The target is the toxin component of a Pseudomonas toxin-antitoxin system, or possibly one domain of it. Its site is a stretch of β-strands bearing Thr26, Trp61, Ile79, Ile111, Ser113 and Gln115, bordered by a helix at Pro29 and by loops carrying Arg23, Ile74, Glu75 and Asn107.

The target sequence: MVNTTSKPRYDLRSMQRAAKEARGLTITPRARQDAENLGYDLPGIRSLVARLEPSDFDHVWILKDDRGRVKLDIEGKEIAMDVYSPWIEAPNGDRCRIYLKMKLTHNTFAITSIQSFHQKRK

The starting design, a helical minibinder of 85 residues: SEEEDEELKAAFEYYGVSDPEDFLKAYKEAYENGKPNKEFADILSAIITLVEVEDEDEGEENPENAAIAAFLKAIYYALKEKLEA

Predicted complex (target, then binder):
Amino acid sequence: MVNTTSKPRYDLRSMQRAAKEARGLTITPRARQDAENLGYDLPGIRSLVARLEPSDFDHVWILKDDRGRVKLDIEGKEIAMDVYSPWIEAPNGDRCRIYLKMKLTHNTFAITSIQSFHQKRK
Amino acid sequence: SEEEDEELKAAFEYYGVSDPEDFLKAYKEAYENGKPNKEFADILSAIITLVEVEDEDEGEENPENAAIAAFLKAIYYALKEKLEA
Repeated sequence: MVNTTSKPRYDLRSMQRAAKEARGLTITPRARQDAENLGYDLPGIRSLVARLEPSDFDHVWILKDDRGRVKLDIEGKEIAMDVYSPWIEAPNGDRCRIYLKMKLTHNTFAITSIQSFHQKRK
Repeated sequence: SEEEDEELKAAFEYYGVSDPEDFLKAYKEAYENGKPNKEFADILSAIITLVEVEDEDEGEENPENAAIAAFLKAIYYALKEKLEA
């Protein structure tokens, strides 16, 4: 079964719109460092998100504890993230596939949060 | 306090991709001026989530992340209490 996983949990265009706003993007320091190692600055990260295609979607990731039970965020909500794995030509010259794990939070306004942004290994 | 401001700014810079100075301004408006800010609460919630997931991805606890998360959670809960109106 080629598409046994669920479809994306978050609307891609909504994540792209949020990521264009100054307050609509957060990223972990590790993901930020990994992106910088590929030659991406913050504008470059926003641009990569803006260029994502639905076909780049890989799977949904859900935070669970050691017993496989869903762990909840500070607001009591499931933490689910969409993993995208686009092929890109990085600013450092490498042609590679990246592992991009992100989610959309939409309370008062929309925030795209990037958890992972690193080169996939063989 | 001035020392607390420096710690908060450092945490924002470390975990926030957004403009840390703008975020610190929102914090001051919410915390020091008694003006709760829903946008600040939302941003804080997003950062807390990233910090907590980062610990799980590493497979081991990072003591610095735990301290930052506890600090940010204390601010978040204080802010949520003031947003009851």

All structures and binding effects here come from computation rather than experiment. Mutations are always in the binder, and each mutant is compared with the current lead, initially the starting design.

With leucine in place of Asp42, tryptophan in place of Val53 and methionine in place of Lys73, the modelled interface deteriorates sharply. No reliable pose remains. Asp42 had hydrogen-bonded to the target's Thr108, Val53 had nestled against its Trp61, Ile79, Met81 and Gln115, and Lys73 had touched its Ile74. Lost hydrogen bonds or an oversized indole could be responsible, but the effects cannot be separated.

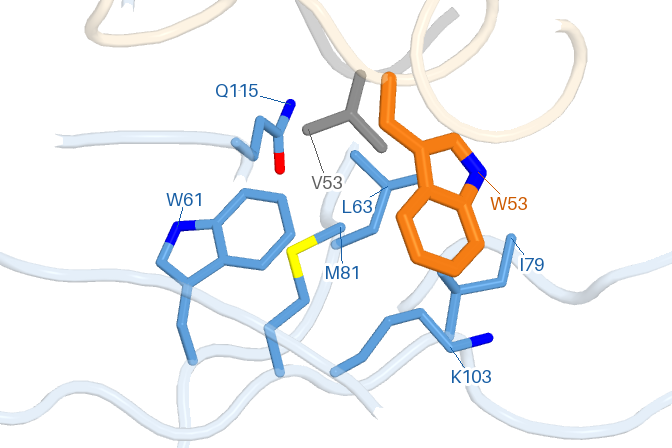
Tryptophan in place of Val53 near the target's Trp61, Ile79 and Gln115, with the old side chain gray, the new one orange and target residues blue. Dashes in these pictures mark polar contacts in a single prediction; the discussion ignores those that don't recur across predictions.

Leucine in place of Phe23, together with proline in place of Glu54, is predicted to strengthen binding. Leu23, in helix 2, packs against the target's Arg23, where phenylalanine had no stable contact. Position 54 only grazes the target either way, though proline may stiffen its loop. The binder's Tyr15 gains a backbone hydrogen bond to the target's Ile27, while its Asp22 loses a salt bridge to Arg23. Both mutations are carried forward.

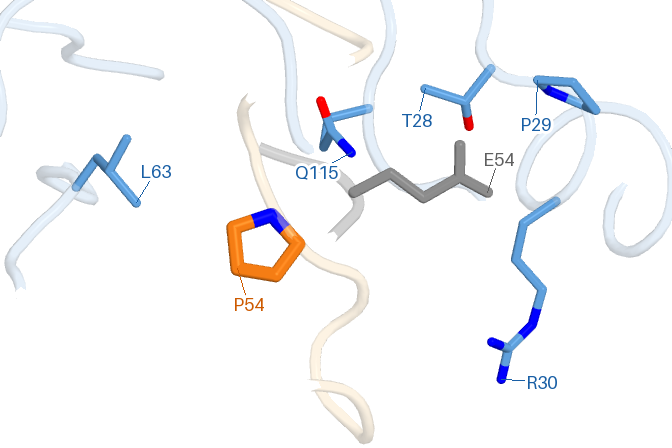
Proline in place of Glu54, near the target's Arg30, Leu63 and Gln115.

Threonine in place of Tyr77 leaves the modelled interaction essentially unchanged. In the current lead this helix 4 tyrosine only brushes the target's Ile74, and threonine makes no lasting contact, so the ring appears dispensable. The current lead stays.

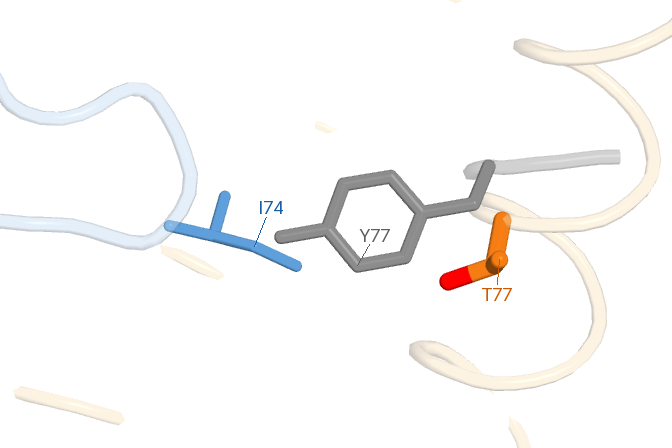
Threonine in place of Tyr77, beside the target's Ile74.

A mutant with serine in place of Gly16 and aspartate in place of Thr49 is inferior by the score. Loop position 16 makes only glancing contacts before and after. Thr49, in helix 3, had packed on the target's Ile79; aspartate instead forms a salt bridge with its Lys103 but lies near its Asp73. Repulsion may offset the new pairing, or the loop may need glycine's flexibility.

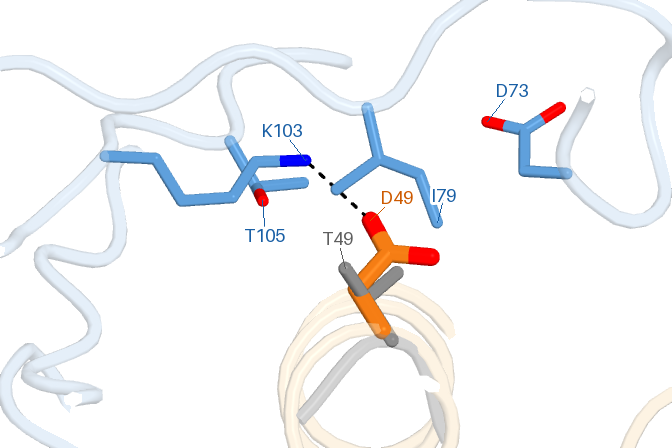
Aspartate in place of Thr49, among the target's Asp73, Ile79 and Lys103.

Glutamate in place of Ser18 and aspartate in place of Leu23 make little difference to predicted binding. Ser18 had hydrogen-bonded to the target at Ala22 and Arg23, whereas glutamate reaches its Leu42 and Arg46. Aspartate swaps packing on the target's Arg23 for a salt bridge. The new charge pairs seem only to replace what is lost, and neither mutation is kept.

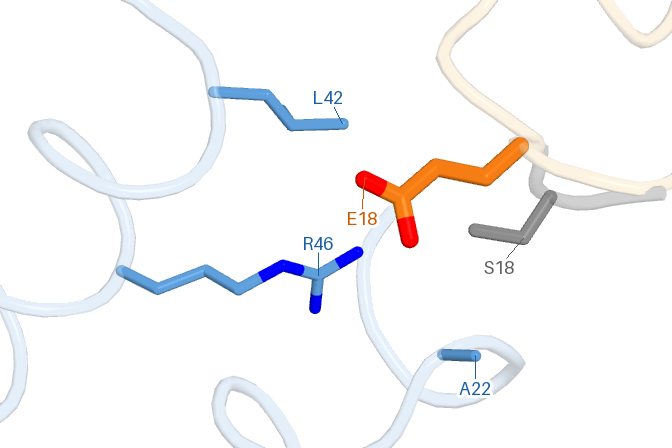
Glutamate in place of Ser18, with the target's Ala22, Leu42 and Arg46.

The modelled interaction gets weaker with leucine in place of Val17 and phenylalanine in place of Leu50. Leu17 packs on the target's Thr26, which valine had merely skimmed. Leu50, in helix 3, had rested against the target's Thr26, Ile27, Thr28, Ser113 and Gln115; phenylalanine loses Ile27 and picks up Ile114, suggesting that the ring sits differently.

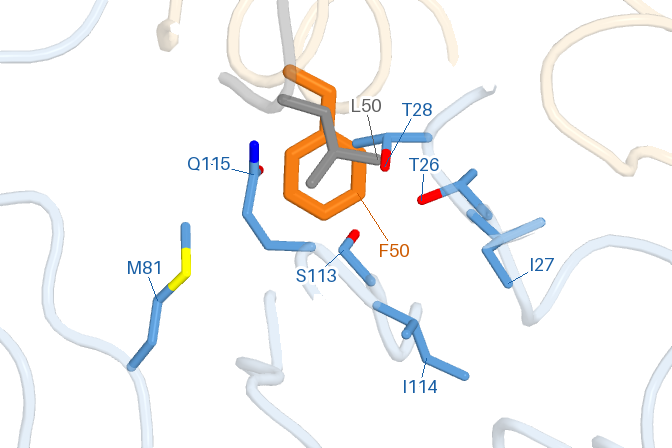
Phenylalanine in place of Leu50, near the target's Thr26, Ile27, Ile114 and Gln115.

Phenylalanine in place of Leu50, on its own, is predicted to weaken binding. This time the binder cannot be placed with confidence. The ring is therefore unfavorable without any change at Val17, probably because it is too large and rigid for the space leucine fills.

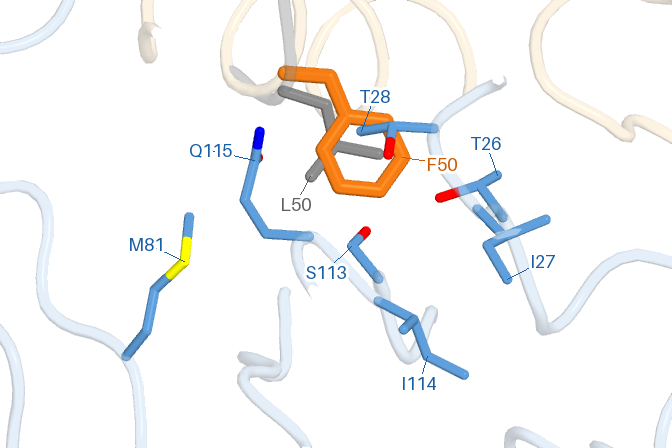
Phenylalanine in place of Leu50, with the target's Thr26 to Thr28 and Ser113 to Gln115.

Serine in place of Tyr15, combined with methionine in place of Ile48, is far inferior by the score. No dependable pose emerges. Tyr15, in helix 1, had covered the target's Thr28 and Pro29 while pairing with the backbone of Ile27, and Ile48 had touched the target's Ile74. Serine cannot supply a ring to lie against proline, a plausible cause, though methionine may contribute.

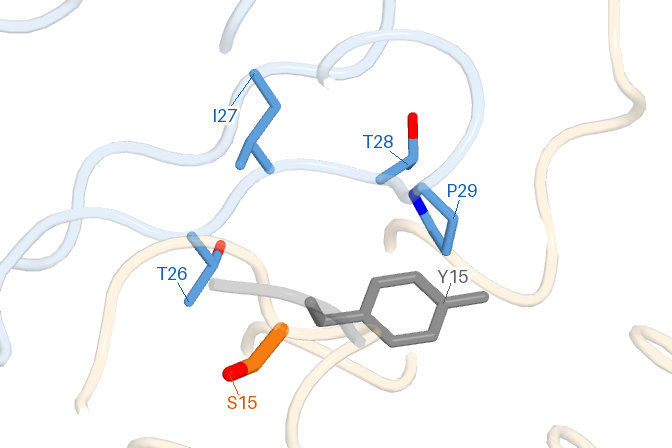
Serine in place of Tyr15, beside the target's Ile27, Thr28 and Pro29.

With glutamate in place of Leu50, the modelled interaction gets much weaker. The docking becomes uncertain, presumably because burying a carboxylate against the target's Thr26, Ile27 and Ser113 strips it of water without offering a countercharge. Together with phenylalanine, this suggests that both shape and nonpolar character matter here.

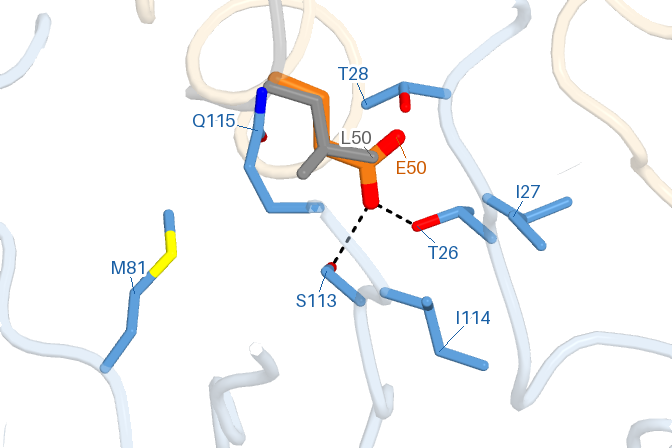
Glutamate in place of Leu50, facing the target's Thr26, Ile27, Ser113 and Gln115.

Glycine in place of Glu52 is predicted to weaken binding greatly. The model finds no convincing pose, although Glu52 had scarcely reached the target's Asp73 and Ile74. The contacts do not explain this; glycine may loosen the end of helix 3, which positions Leu50 and Val53.

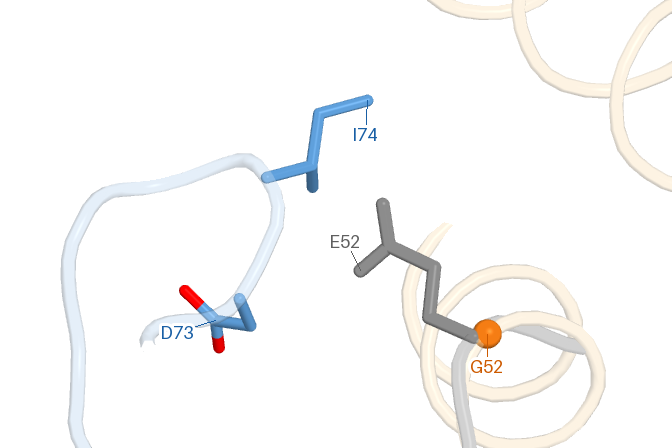
Glycine in place of Glu52, near the target's Asp73 and Ile74.

With arginine in place of Tyr14, the modelled interface improves. Both side chains pack from helix 1 onto the target's Pro29, and no new salt bridge appears, so the contacts leave the gain unexplained. Arg14 joins the current lead.

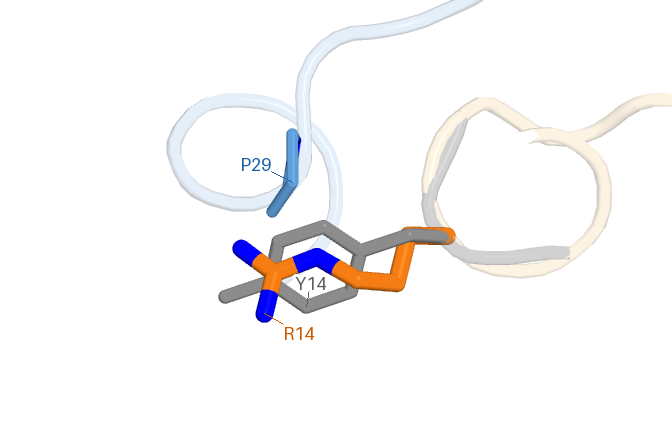
Arginine in place of Tyr14, against the target's Pro29.

A mutant carrying glutamine in place of Ser45, serine in place of Ala46 and arginine in place of Tyr77 is superior by the score. Ser45 had hardly met the target, but the longer glutamine hydrogen-bonds to its Asn107. Ser46 keeps alanine's packing on the target's Ile111 and adds hydrogen bonds to its Thr26 and Ser113. Arg77 lies against the target's Ile74, as tyrosine did. Satisfying these polar target groups from helix 3 is a likely benefit, though no mutation is isolated. All three are carried forward.

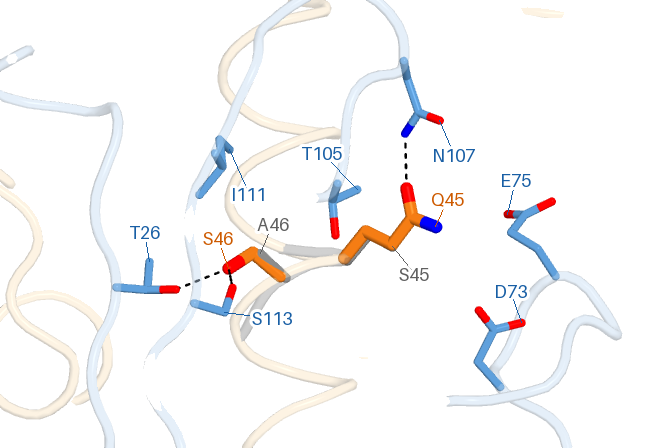
Glutamine in place of Ser45 and serine in place of Ala46, with the target's Thr26, Asn107, Ile111 and Ser113.

Predicted binding holds level with histidine in place of Gln45. Histidine preserves the hydrogen bond to the target's Asn107, adds one to its Asp73, and packs on its Glu75 and Thr105. The extra contacts bring no evident advantage, and glutamine stays.

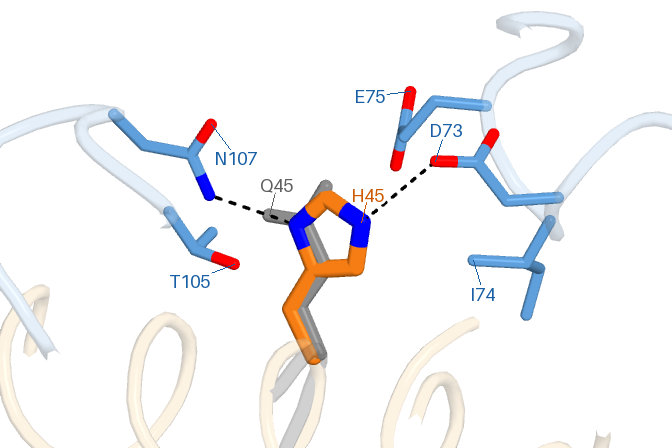
Histidine in place of Gln45, among the target's Asp73, Glu75, Thr105 and Asn107.

Glutamate in place of Lys38 is about equal to the current lead by the score. Both side chains pack on the target's Thr108 from helix 3, and glutamate also hydrogen-bonds to it. Charge seems unimportant here, and lysine is retained.

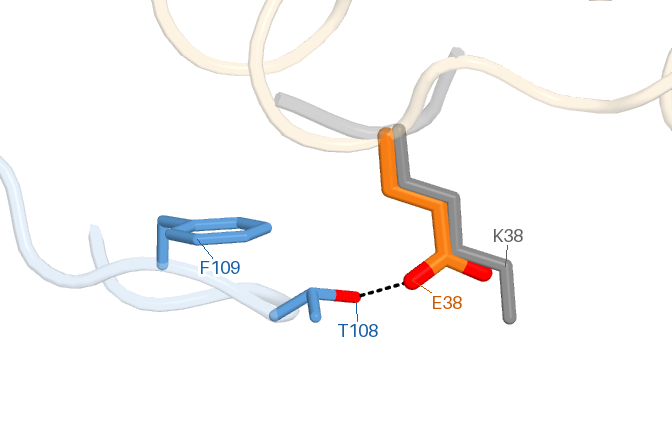
Glutamate in place of Lys38, beside the target's Thr108 and Phe109.

The modelled interface deteriorates with tyrosine in place of Asp19. This loop residue had made a backbone hydrogen bond to the target's Arg23, and tyrosine packs on that arginine instead. The ring may be a poor substitute for a small acidic residue beside a positive charge.

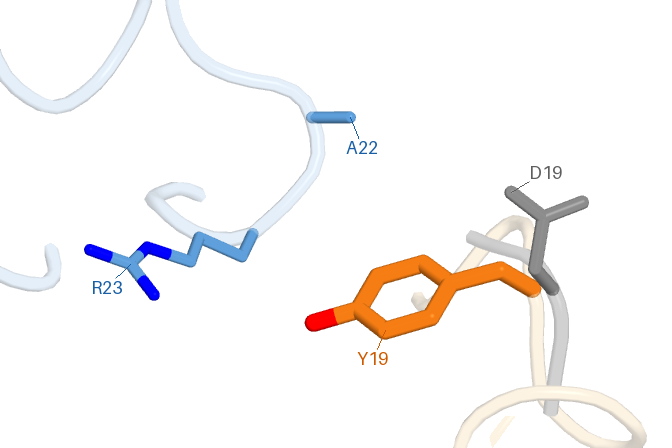
Tyrosine in place of Asp19, near the target's Ala22 and Arg23.

Glutamate in place of Ser18, aspartate in place of Thr49 and glutamate in place of Pro54 are together predicted to weaken binding. Glu18 again trades the target's Ala22 and Arg23 for its Leu42 and Arg46. Asp49 keeps the packing on Ile79 this time, but again sits between the target's Lys103 and Asp73. Glu54 touches the target's Thr28, while the binder's Val53 loses its backbone hydrogen bond to Gln115. Asp49 has now appeared in two inferior mutants, which makes it a suspect, though it is never tested alone.

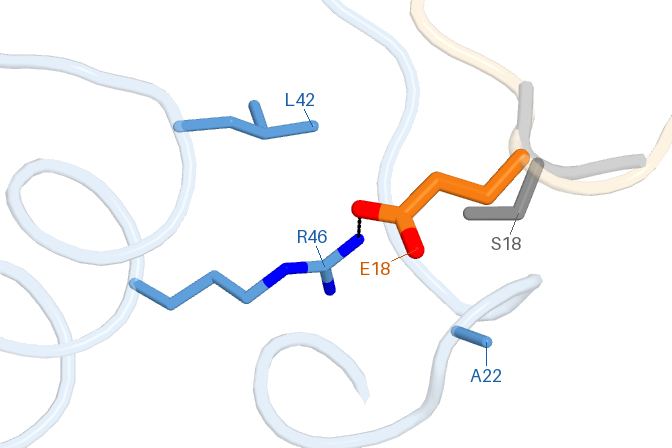
Glutamate in place of Ser18, shown with the target's Ala22, Leu42 and Arg46.

The best design overall carries Arg14, Leu23, Gln45, Ser46, Pro54 and Arg77. It is far superior to the starting design by the score, and its interface is confidently predicted.

Its sequence: SEEEDEELKAAFERYGVSDPEDLLKAYKEAYENGKPNKEFADILQSIITLVEVPDEDEGEENPENAAIAAFLKAIYRALKEKLEA

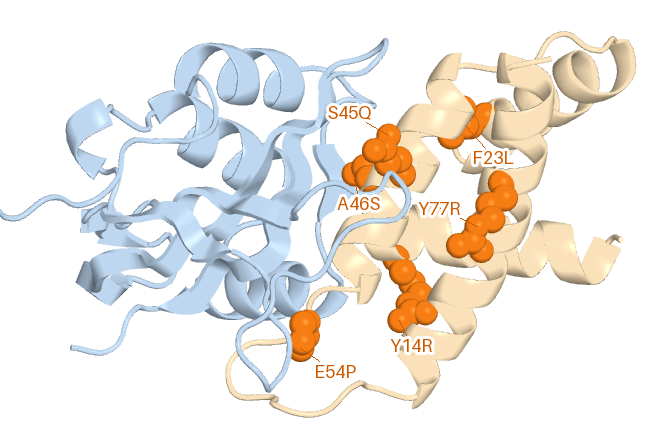
The final complex, with the target pale blue, the binder pale orange and side chains that differ from the start as orange spheres.

The predictions favor a binder that lays helix 3 across the target's strands, with leucine at position 50 against the target's Thr26 to Thr28, Ser113 and Gln115. Around it, the best design has a small hydroxyl at 46 for the target's Thr26 and Ser113, glutamine at 45 for its Asn107 (histidine does as well), aspartate at 42 for its Asn107 loop, threonine at 49 on its Ile79 and valine at 53 against its Trp61. On the flank, Arg14 and Tyr15 cover the target's Pro29, while Asp19, Leu23 and Glu39 surround its Arg23. Several of these preferences rest on combined mutations, and Glu39 is never varied. Positions 38 and 77 appear tolerant.

The predictions disfavor phenylalanine or glutamate at 50, glycine at 52 and tyrosine at 19. Less certainly, they argue against aspartate at 49, a small residue at 15, leucine at 42 and tryptophan at 53. Added salt bridges or hydrogen bonds do not reliably strengthen predicted binding, and the fit around Leu50 is the feature most clearly worth preserving.